Side-chain changes in a minibinder against an MMB_0454 family protein

A loop lysine of the target, an MMB_0454 family protein from Mycoplasmopsis, places a positive charge at one end of the binding site. The rest of the site is largely an exposed strand edge and a neighbouring helix. The binder is a 77-residue miniprotein. All structures here are computed, and every statement about binding comes from a prediction rather than a measurement.

Target sequence: MNILSLNCGLNQIVNIHENAFLNIIDSAIKKHKNIKLISVPKIIFADDQSNISIFLNVKLKSLNKNLINSIQDLQNDLEDLINSTIGIKPTNIQIACLGLV

Starting binder sequence: GTYTIDLSKVKDYKGNPLISSTVEVDKDEDEDVEVIIGKYKVIVDLEEDENGEKYAFVTVRDKETGETYFLLMPLPN

A model of the two together, with the target as the first chain:
């Protein structure tokens, strides 16, 4: 079962399912107009349910003279959104840029 | 001191590592570290956020296809 389990204090456990992360990723991608997600994101849940890693495959809609910064901006946005949601930073975020649309 | 950056964490679409080696980066390194491993150009950039937490941005470019893989990973302090 693909869930993340968080201890939120006051003896409460919050379970966060894969769909919540897919929604976060979709929201972040929409802010990045030159980047197109070309497959369903792959989310790896730690065996102890403590954290996640994210793998995205993307293409660019047009050549951007600063590709590295564009992808790093998306990585930073994803990290910030996930951290704001679950209170921890994901183990890693990988983005594969496979060329132009 | 150095960080040891495990390049095997960068995966292709099938989940296979692109490169099975490491890069050693000085913890105080201010510039990008570039290395060529076979057909891959690897760039490691160490960053620190506003809270003092450290990260590696790893870029792996396949020079034959132009496909580029970007990994963001937190580093220990």
């Amino acid at each position: 079962m693909n869930i993340l389990s968080l201890n939120c204090g006051l003896n409460q456990i919050v379970n966060i399912h894969e769909n919540a992360f897919l929604n976060i990723i979709d929201s972040a991608i929409k802010k990045h107009k030159n980047i197109k997600l070309i497959s369903v994101p792959k989310i790896i849940f730690a065996d102890d349910q403590s954290n996640i890693s994210i793998f995205l495959n993307v293409k660019l809609k047009s050549l951007n003279k600063n590709l590295i910064n564009s992808i790093q901006d998306l990585q930073n946005d994803l990290e910030d959104l996930i951290n704001s949601t679950i209170g921890i930073k994901p183990t890693n975020i990988q983005i594969a840029c496979l060329g132009l649309v | 001191g150095t960080y040891t950056i495990d390049l095997s964490k960068v995966k292709d679409y099938k989940g296979n590592p692109l490169i099975s080696s490491t890069v050693e980066v000085d913890k105080d390194e201010d510039e990008d570290v570039e290395v060529i491993i076979g057909k891959y150009k690897v760039i490691v950039d160490l960053e620190e956020d506003e809270n003092g937490e450290k990260y590696a941005f790893v870029t792996v470019r396949d020079k034959e296809t132009g496909e580029t893989y970007f990994l963001l990973m937190p580093l220990p302090n």

The binder's sixth strand pairs with the target through backbone hydrogen bonds from T68, F70 and L72 to target C97, I95 and I93. Binder F70 also rests against helix residues L67, I68 and I71 of the target, while binder D49 and E53 form salt bridges with the target lysine, K89. Each trial mutates the working design, the best binder so far, and is compared with it.

Trial 1 makes K9E at a loop lysine that only grazes target Q94. The mutation renders the binder far stickier in the prediction and is carried forward. E9 hydrogen-bonds to target N92, while binder F57 loses contact with target Q75. The gain plausibly comes from giving the asparagine amide a good hydrogen-bond acceptor.

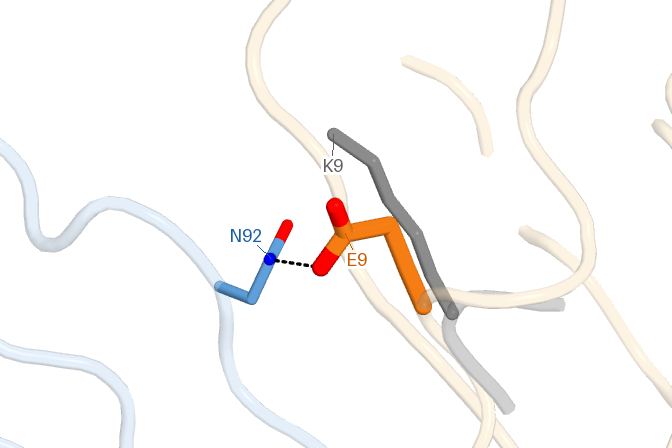
K9E is shown beside target N92, with the old side chain gray, the new one orange and the target residue blue. Dashes in these pictures mark polar contacts in a single prediction; some don't hold up in repeat predictions, and the text doesn't count them.

Trial 2 combines Y13F and E67D. Y13 lies in a loop against target N57 and L98, and E67, on the sixth strand, also touches L98. The net result is much poorer predicted binding. No reliable complex emerges, so contacts cannot show whether the lost hydroxyl or the shorter acid is responsible.

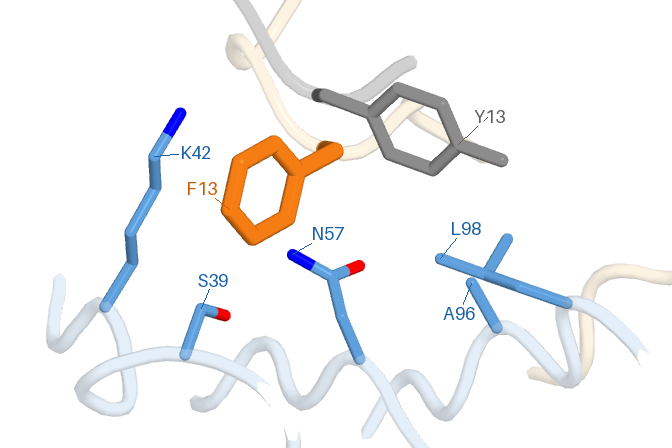
Y13F is laid onto the earlier design's pose, among target S39, K42, N57, A96 and L98.

Trial 3 pairs Y13F with E67R, changing the same two neighbours of target L98 but reversing the charge at position 67. Carrying both, the binder is predicted to be severely impaired, and it again cannot be placed with confidence. The shared Y13F is a suspect, although it is not tested alone.

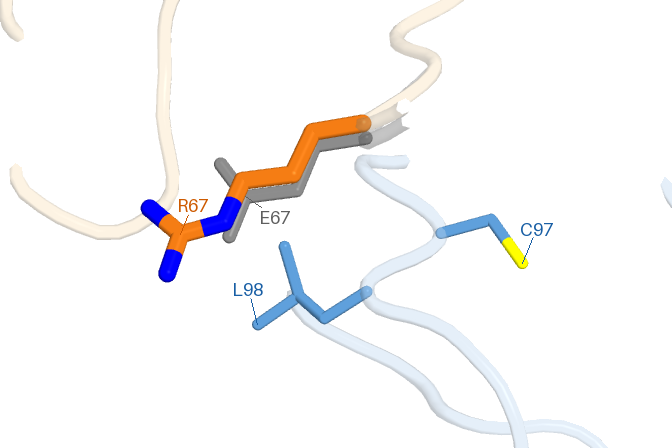
E67R is laid onto the earlier design's pose, beside target C97 and L98.

Trial 4 makes E53R on the fifth strand, where the glutamate now only brushes target K89. This leaves the binder far less sticky in the model, with no dependable bound arrangement. Repulsion between arginine and the target lysine is the likely cause.

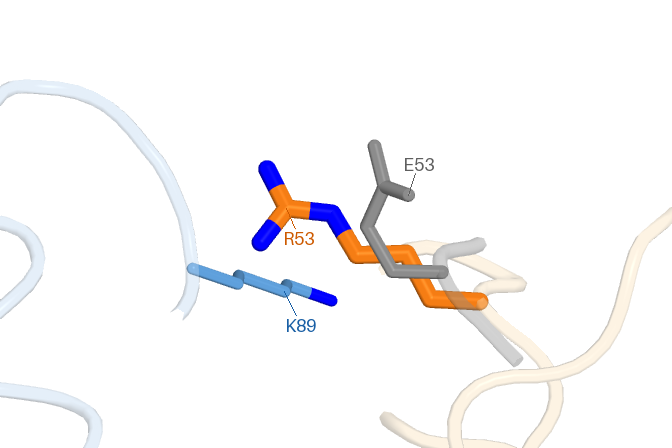
E53R is shown with target K89.

Trial 5 introduces E67N and P74I at opposite ends of the sixth strand. E67 touches target L98, and P74 lightly contacts target K89, P90 and T91. The outcome is greatly improved predicted binding, and both mutations join K9E in the working design. N67 keeps the L98 contact, and I74 packs against K89. Binder E9 and Y13 gain backbone hydrogen bonds to target Q94 and N57, and binder T59 meets target I68, while the bonds from binder E9 and Y55 to target N92 and E79 disappear. Isoleucine may cover the lysine's hydrocarbon stem better than proline does, but the two mutations' effects are not separated.

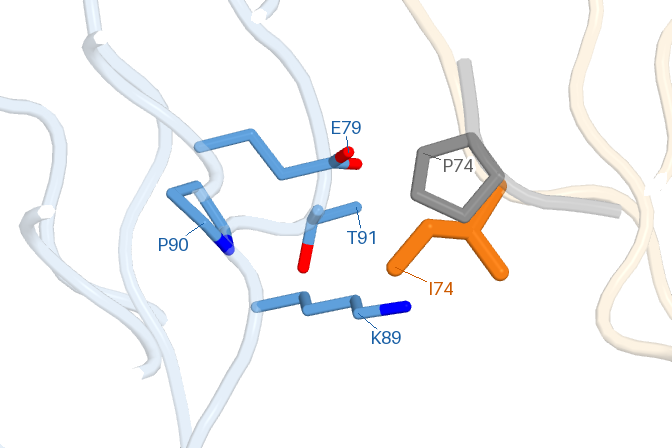
P74I is shown with target E79, K89, P90 and T91.

Trial 6 makes K11I, D12E and E53Y. In the loop, K11 lies against target F55 and has a backbone hydrogen bond to target Q94, while D12 skims F55. E53 is salt-bridged to target K89. With these mutations, the binder is expected to bind far more weakly than the working design. Its position is unresolved, and loss of the salt bridge is one possible cause among several.

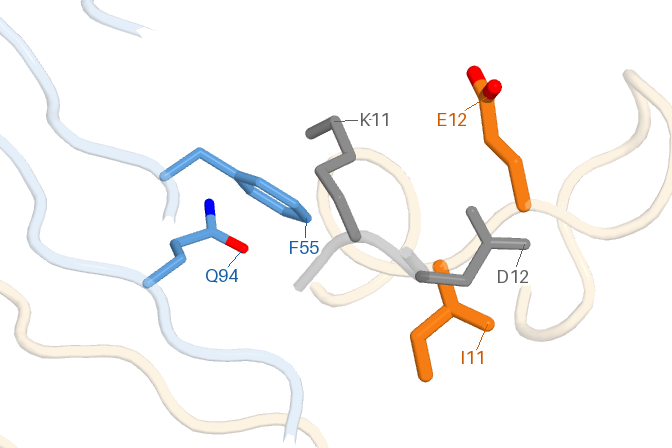
K11I and D12E are laid onto the earlier design's pose, near target F55 and Q94.

Trial 7 makes S20E and D30E at loop positions with no persistent target contact. The pair renders the modelled binder less sticky. Neither glutamate engages the target, but binder Y13 loses its backbone bond to target N57 and its packing with L98, and binder E9 switches from target Q94 to N92. The effect appears indirect, with no explanation at the mutated sites.

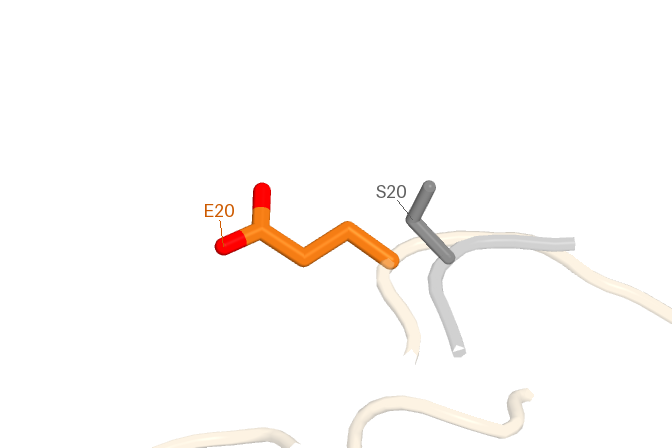
S20E is shown with no target residue close enough to draw.

Trial 8 combines Y13F, N67W and L71Q. Y13 and N67 both touch target L98, Y13 also bonds to target N57, and sixth-strand L71 lies across target N92 and Q94. The predicted result is much poorer binding, without a trustworthy structure. Y13F, the bulk of tryptophan or the loss of leucine's nonpolar surface could each contribute.

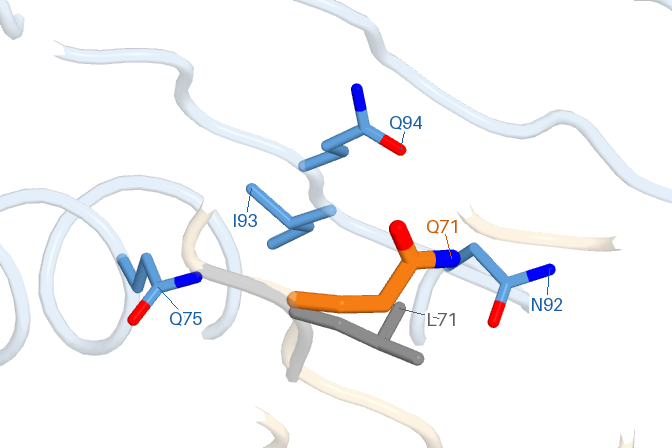
L71Q is shown with target Q75, N92, I93 and Q94.

Trial 9 makes D28N at a loop residue that has no lasting contact with the target. Carrying it, the binder is essentially unchanged in predicted binding, and the mutation is not kept. The asparagine finds no partner either, which suggests that this charge matters little to the interface.

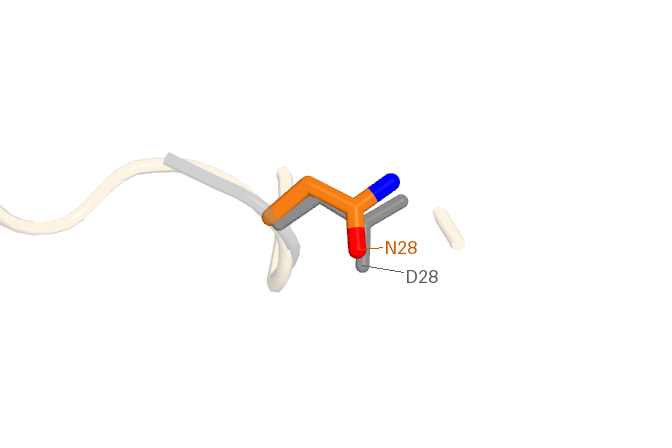
D28N is shown with no target residue within drawing range.

Trial 10 makes E53L, R61K and F70T. E53 pairs with target K89, fifth-strand R61 has no stable target partner, and F70 nestles among target L67, I68, I71 and I95. Together the mutations make the binder much less sticky in the prediction. L53 touches K89 but cannot form a salt bridge, and K61 stays out of the interface. T70 keeps the strand pairing, contacts target I71 and Q75 and adds a backbone bond to Q75. Binder F57 and T68 gain contacts with target Q75 and L67. The missing charge pair is a plausible cause, though a polar residue at position 70 may also cost something.

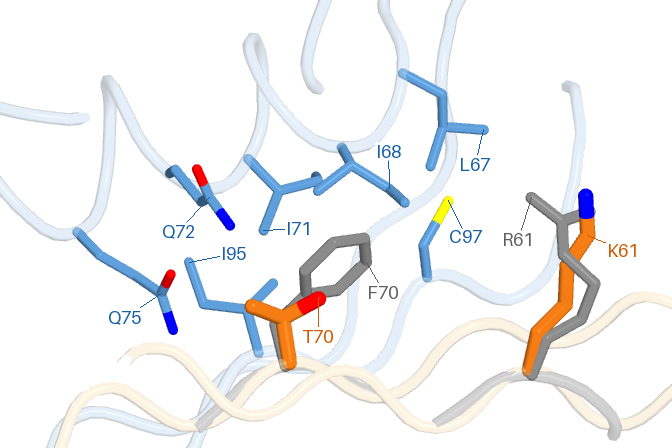
F70T and R61K are shown with target L67, I68, I71, Q72, Q75, I95 and C97.

Trial 11 pairs Y55F with F70L. Fifth-strand Y55 lies against target E79 and K89 and hydrogen-bonds to the lysine, while F70 covers the target helix's nonpolar patch. On balance, predicted binding is poorer. F55 has no sustained target contact, and L70 retains target I68, I71 and the strand pairing, adding a backbone bond to Q75. Binder T68 picks up target L67, but binder E9 and Y13 lose their backbone bonds to the target. The tyrosine hydroxyl probably helps hold position 55 against this charged surface.

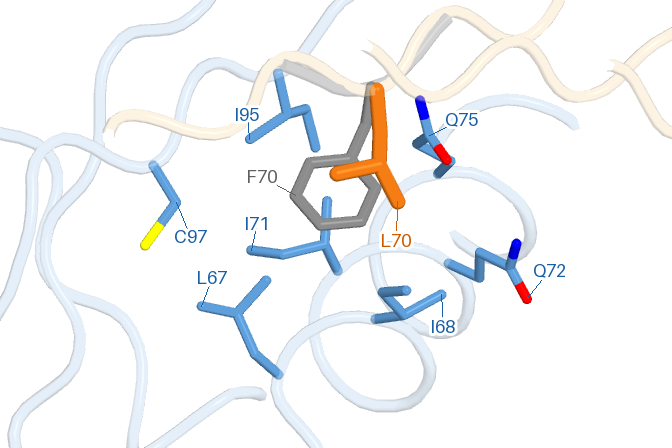
F70L is shown with target L67, I68, I71, Q72, Q75, I95 and C97.

Trial 12 makes R61K, F70N and L71K. R61 is outside the interface, whereas F70 faces the target helix and L71 covers target N92 and Q94. Carrying all three, the binder is strongly impaired in predicted binding and has no well-defined placement. Making two adjacent hydrophobic residues polar may undermine the pairing strand.

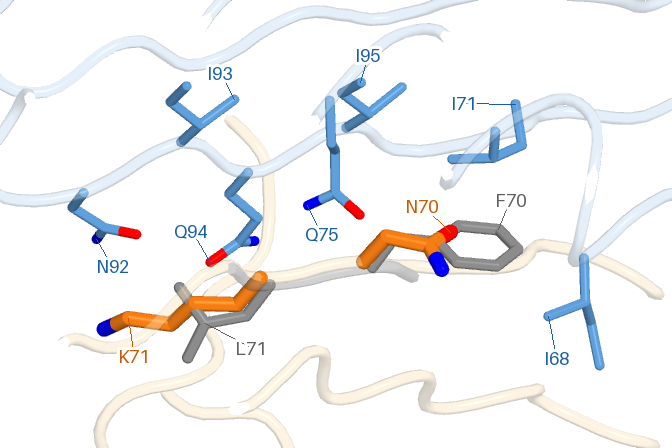
F70N and L71K are shown with target I68, I71, Q75, N92, I93, Q94 and I95.

Trial 13 combines D12I, at a residue that grazes target F55, with Y55F, at the tyrosine touching target E79 and K89. These are predicted to render the binder less sticky. I12 remains a marginal contact, and binder F55 again disengages. Binder Y13 trades its N57 bond and L98 contact on the target for packing against target K42. The repeated result supports, without proving, a need for a polar tip at position 55.

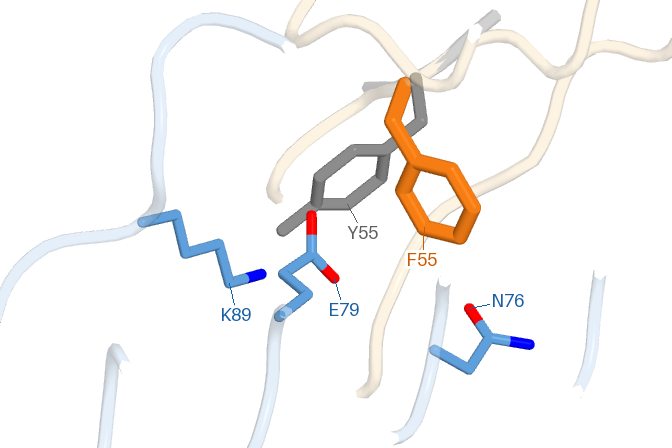
Y55F is shown with target N76, E79 and K89.

Trial 14 makes I43T on the fourth strand, where isoleucine just reaches target I68. The upshot is poorer computed binding. T43 makes no regular target contact, and binder T59 also loses I68. The isoleucine may therefore support nonpolar packing at the rim of the interface.

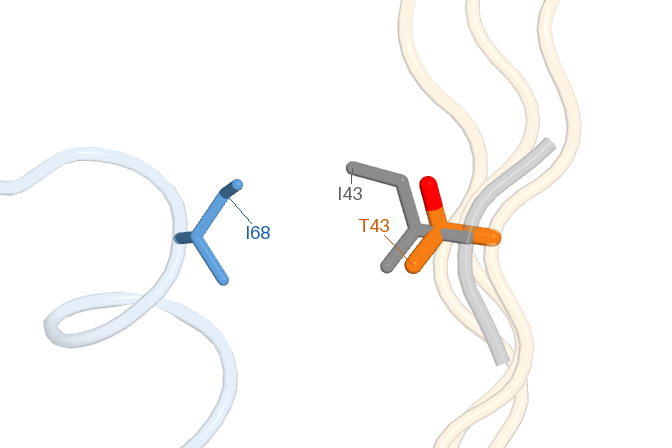
I43T is shown with target I68.

Trial 15 makes F70V alone, replacing the ring that touches target L67, I68, I71 and I95. With valine, predicted binding is about level with the working design, which stays as it is. V70 keeps the backbone bond to I95, packs against target I71 and Q75, and gains a backbone bond to Q75. The ring thus seems dispensable, which shifts suspicion in trials 10 and 11 toward E53L and Y55F.

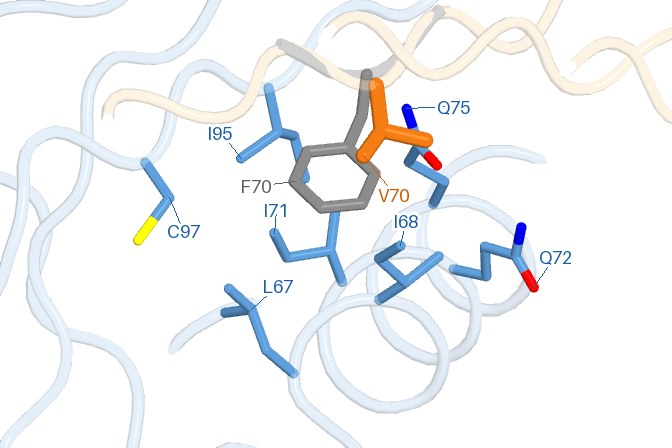
F70V is shown with target L67, I68, I71, Q72, Q75, I95 and C97.

Trial 16 makes D49W and L71I. Fourth-strand D49 forms a salt bridge with target K89, and L71 rests on target N92 and Q94. The mutations leave the modelled binder far less sticky. W49 lies against target E79 and K89, and binder I71 keeps the leucine's partners, but binder E9 and Y13 lose their backbone bonds to the target. Aromatic packing probably cannot replace the charge pair, although the branched isoleucine may share the blame.

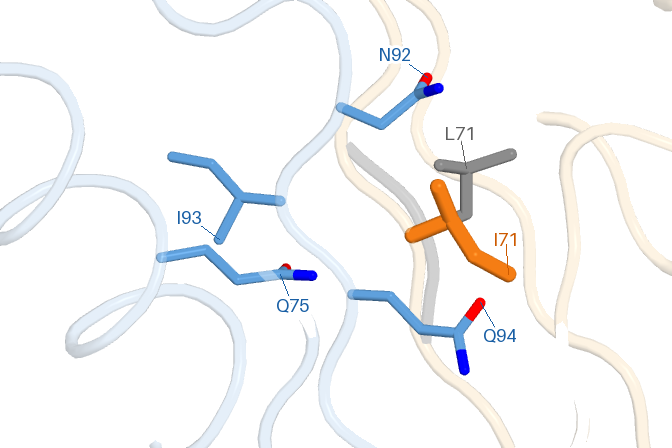
L71I is shown with target Q75, N92, I93 and Q94.

Trial 17 combines I43L, E53F and Y69S. I43 brushes target I68, E53 pairs with target K89, and sixth-strand Y69 covers target A96. The overall prediction is much poorer binding, with no credible complex to inspect. Losing the acid at position 53 fits the earlier declines, but the other two mutations cannot be cleared.

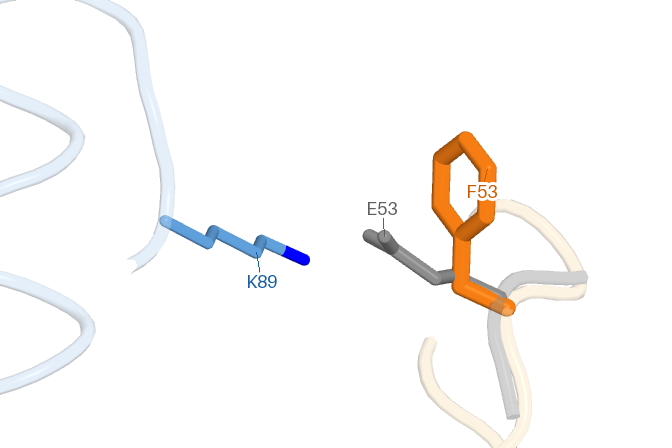
E53F is laid onto the earlier design's pose, beside target K89.

Trial 18 makes Y13M, Y55R and I74Q. Y13 contacts target N57 and L98, Y55 contacts target E79 and K89, and I74 leans on K89. Carrying these, the binder is improved in predicted binding and becomes the working design. M13 packs against N57 and L98, so tyrosine is not essential there. R55 forms a salt bridge with E79 and a hydrogen bond to target N76. Q74 hydrogen-bonds to E79, touches target K89 and T91, and adds a backbone pairing with T91. Binder E9 returns from target Q94 to N92, and binder T59 leaves target I68. The polar network around E79 and the longer strand pairing probably explain the gain, although no single mutation can be credited.

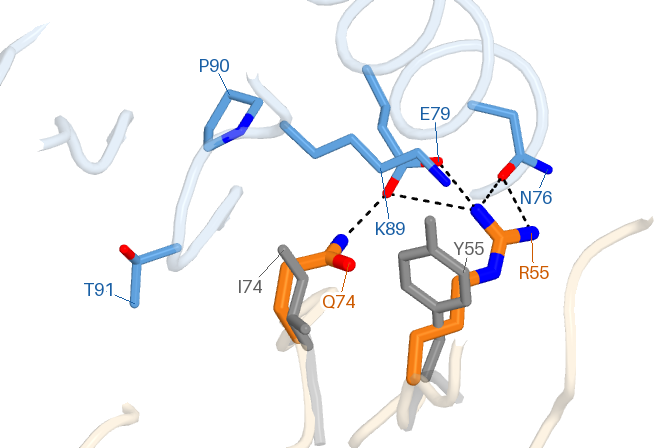
I74Q and Y55R are shown with target N76, E79, K89, P90 and T91.

The best design overall is that of trial 18, which differs from the start by K9E, Y13M, Y55R, E67N and P74Q. It is predicted to bind far better than the starting binder, with a confidently modelled interface.

Final binder sequence: GTYTIDLSEVKDMKGNPLISSTVEVDKDEDEDVEVIIGKYKVIVDLEEDENGEKRAFVTVRDKETGNTYFLLMQLPN

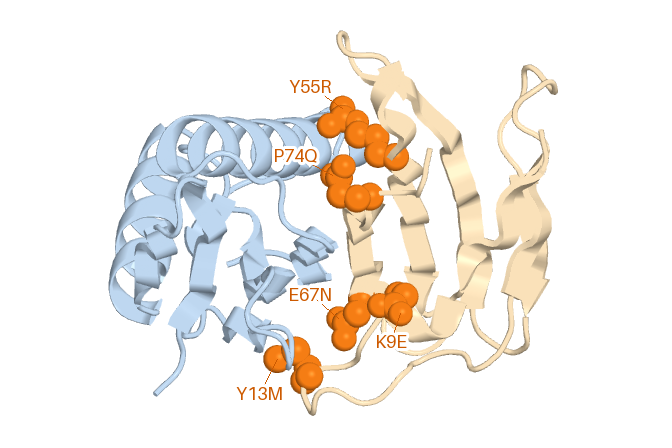
The final complex is shown with the target pale blue, the binder pale orange and the side chains that differ from the start as orange spheres.

The predictions favor a binder whose edge strand pairs, through positions 68, 70, 72 and 74, with target C97, I95, I93 and T91. Hydrophobic side chains line that strand at positions 69 to 72, with phenylalanine or valine serving at 70. Around it, they favor acids at binder 49 and 53 for target K89, and glutamate at 9 for target N92. Arginine at 55 and glutamine at 74, both facing target E79, are favored as a set with methionine at 13 against target N57 and L98. The clearest things to avoid are arginine at 53 and threonine in place of the nonpolar residue at 43. Phenylalanine at 13 or 55, polar residues at 70 or 71, and uncharged replacements for either acid beside target K89 also accompany weaker predicted binding, though only in combination with other mutations.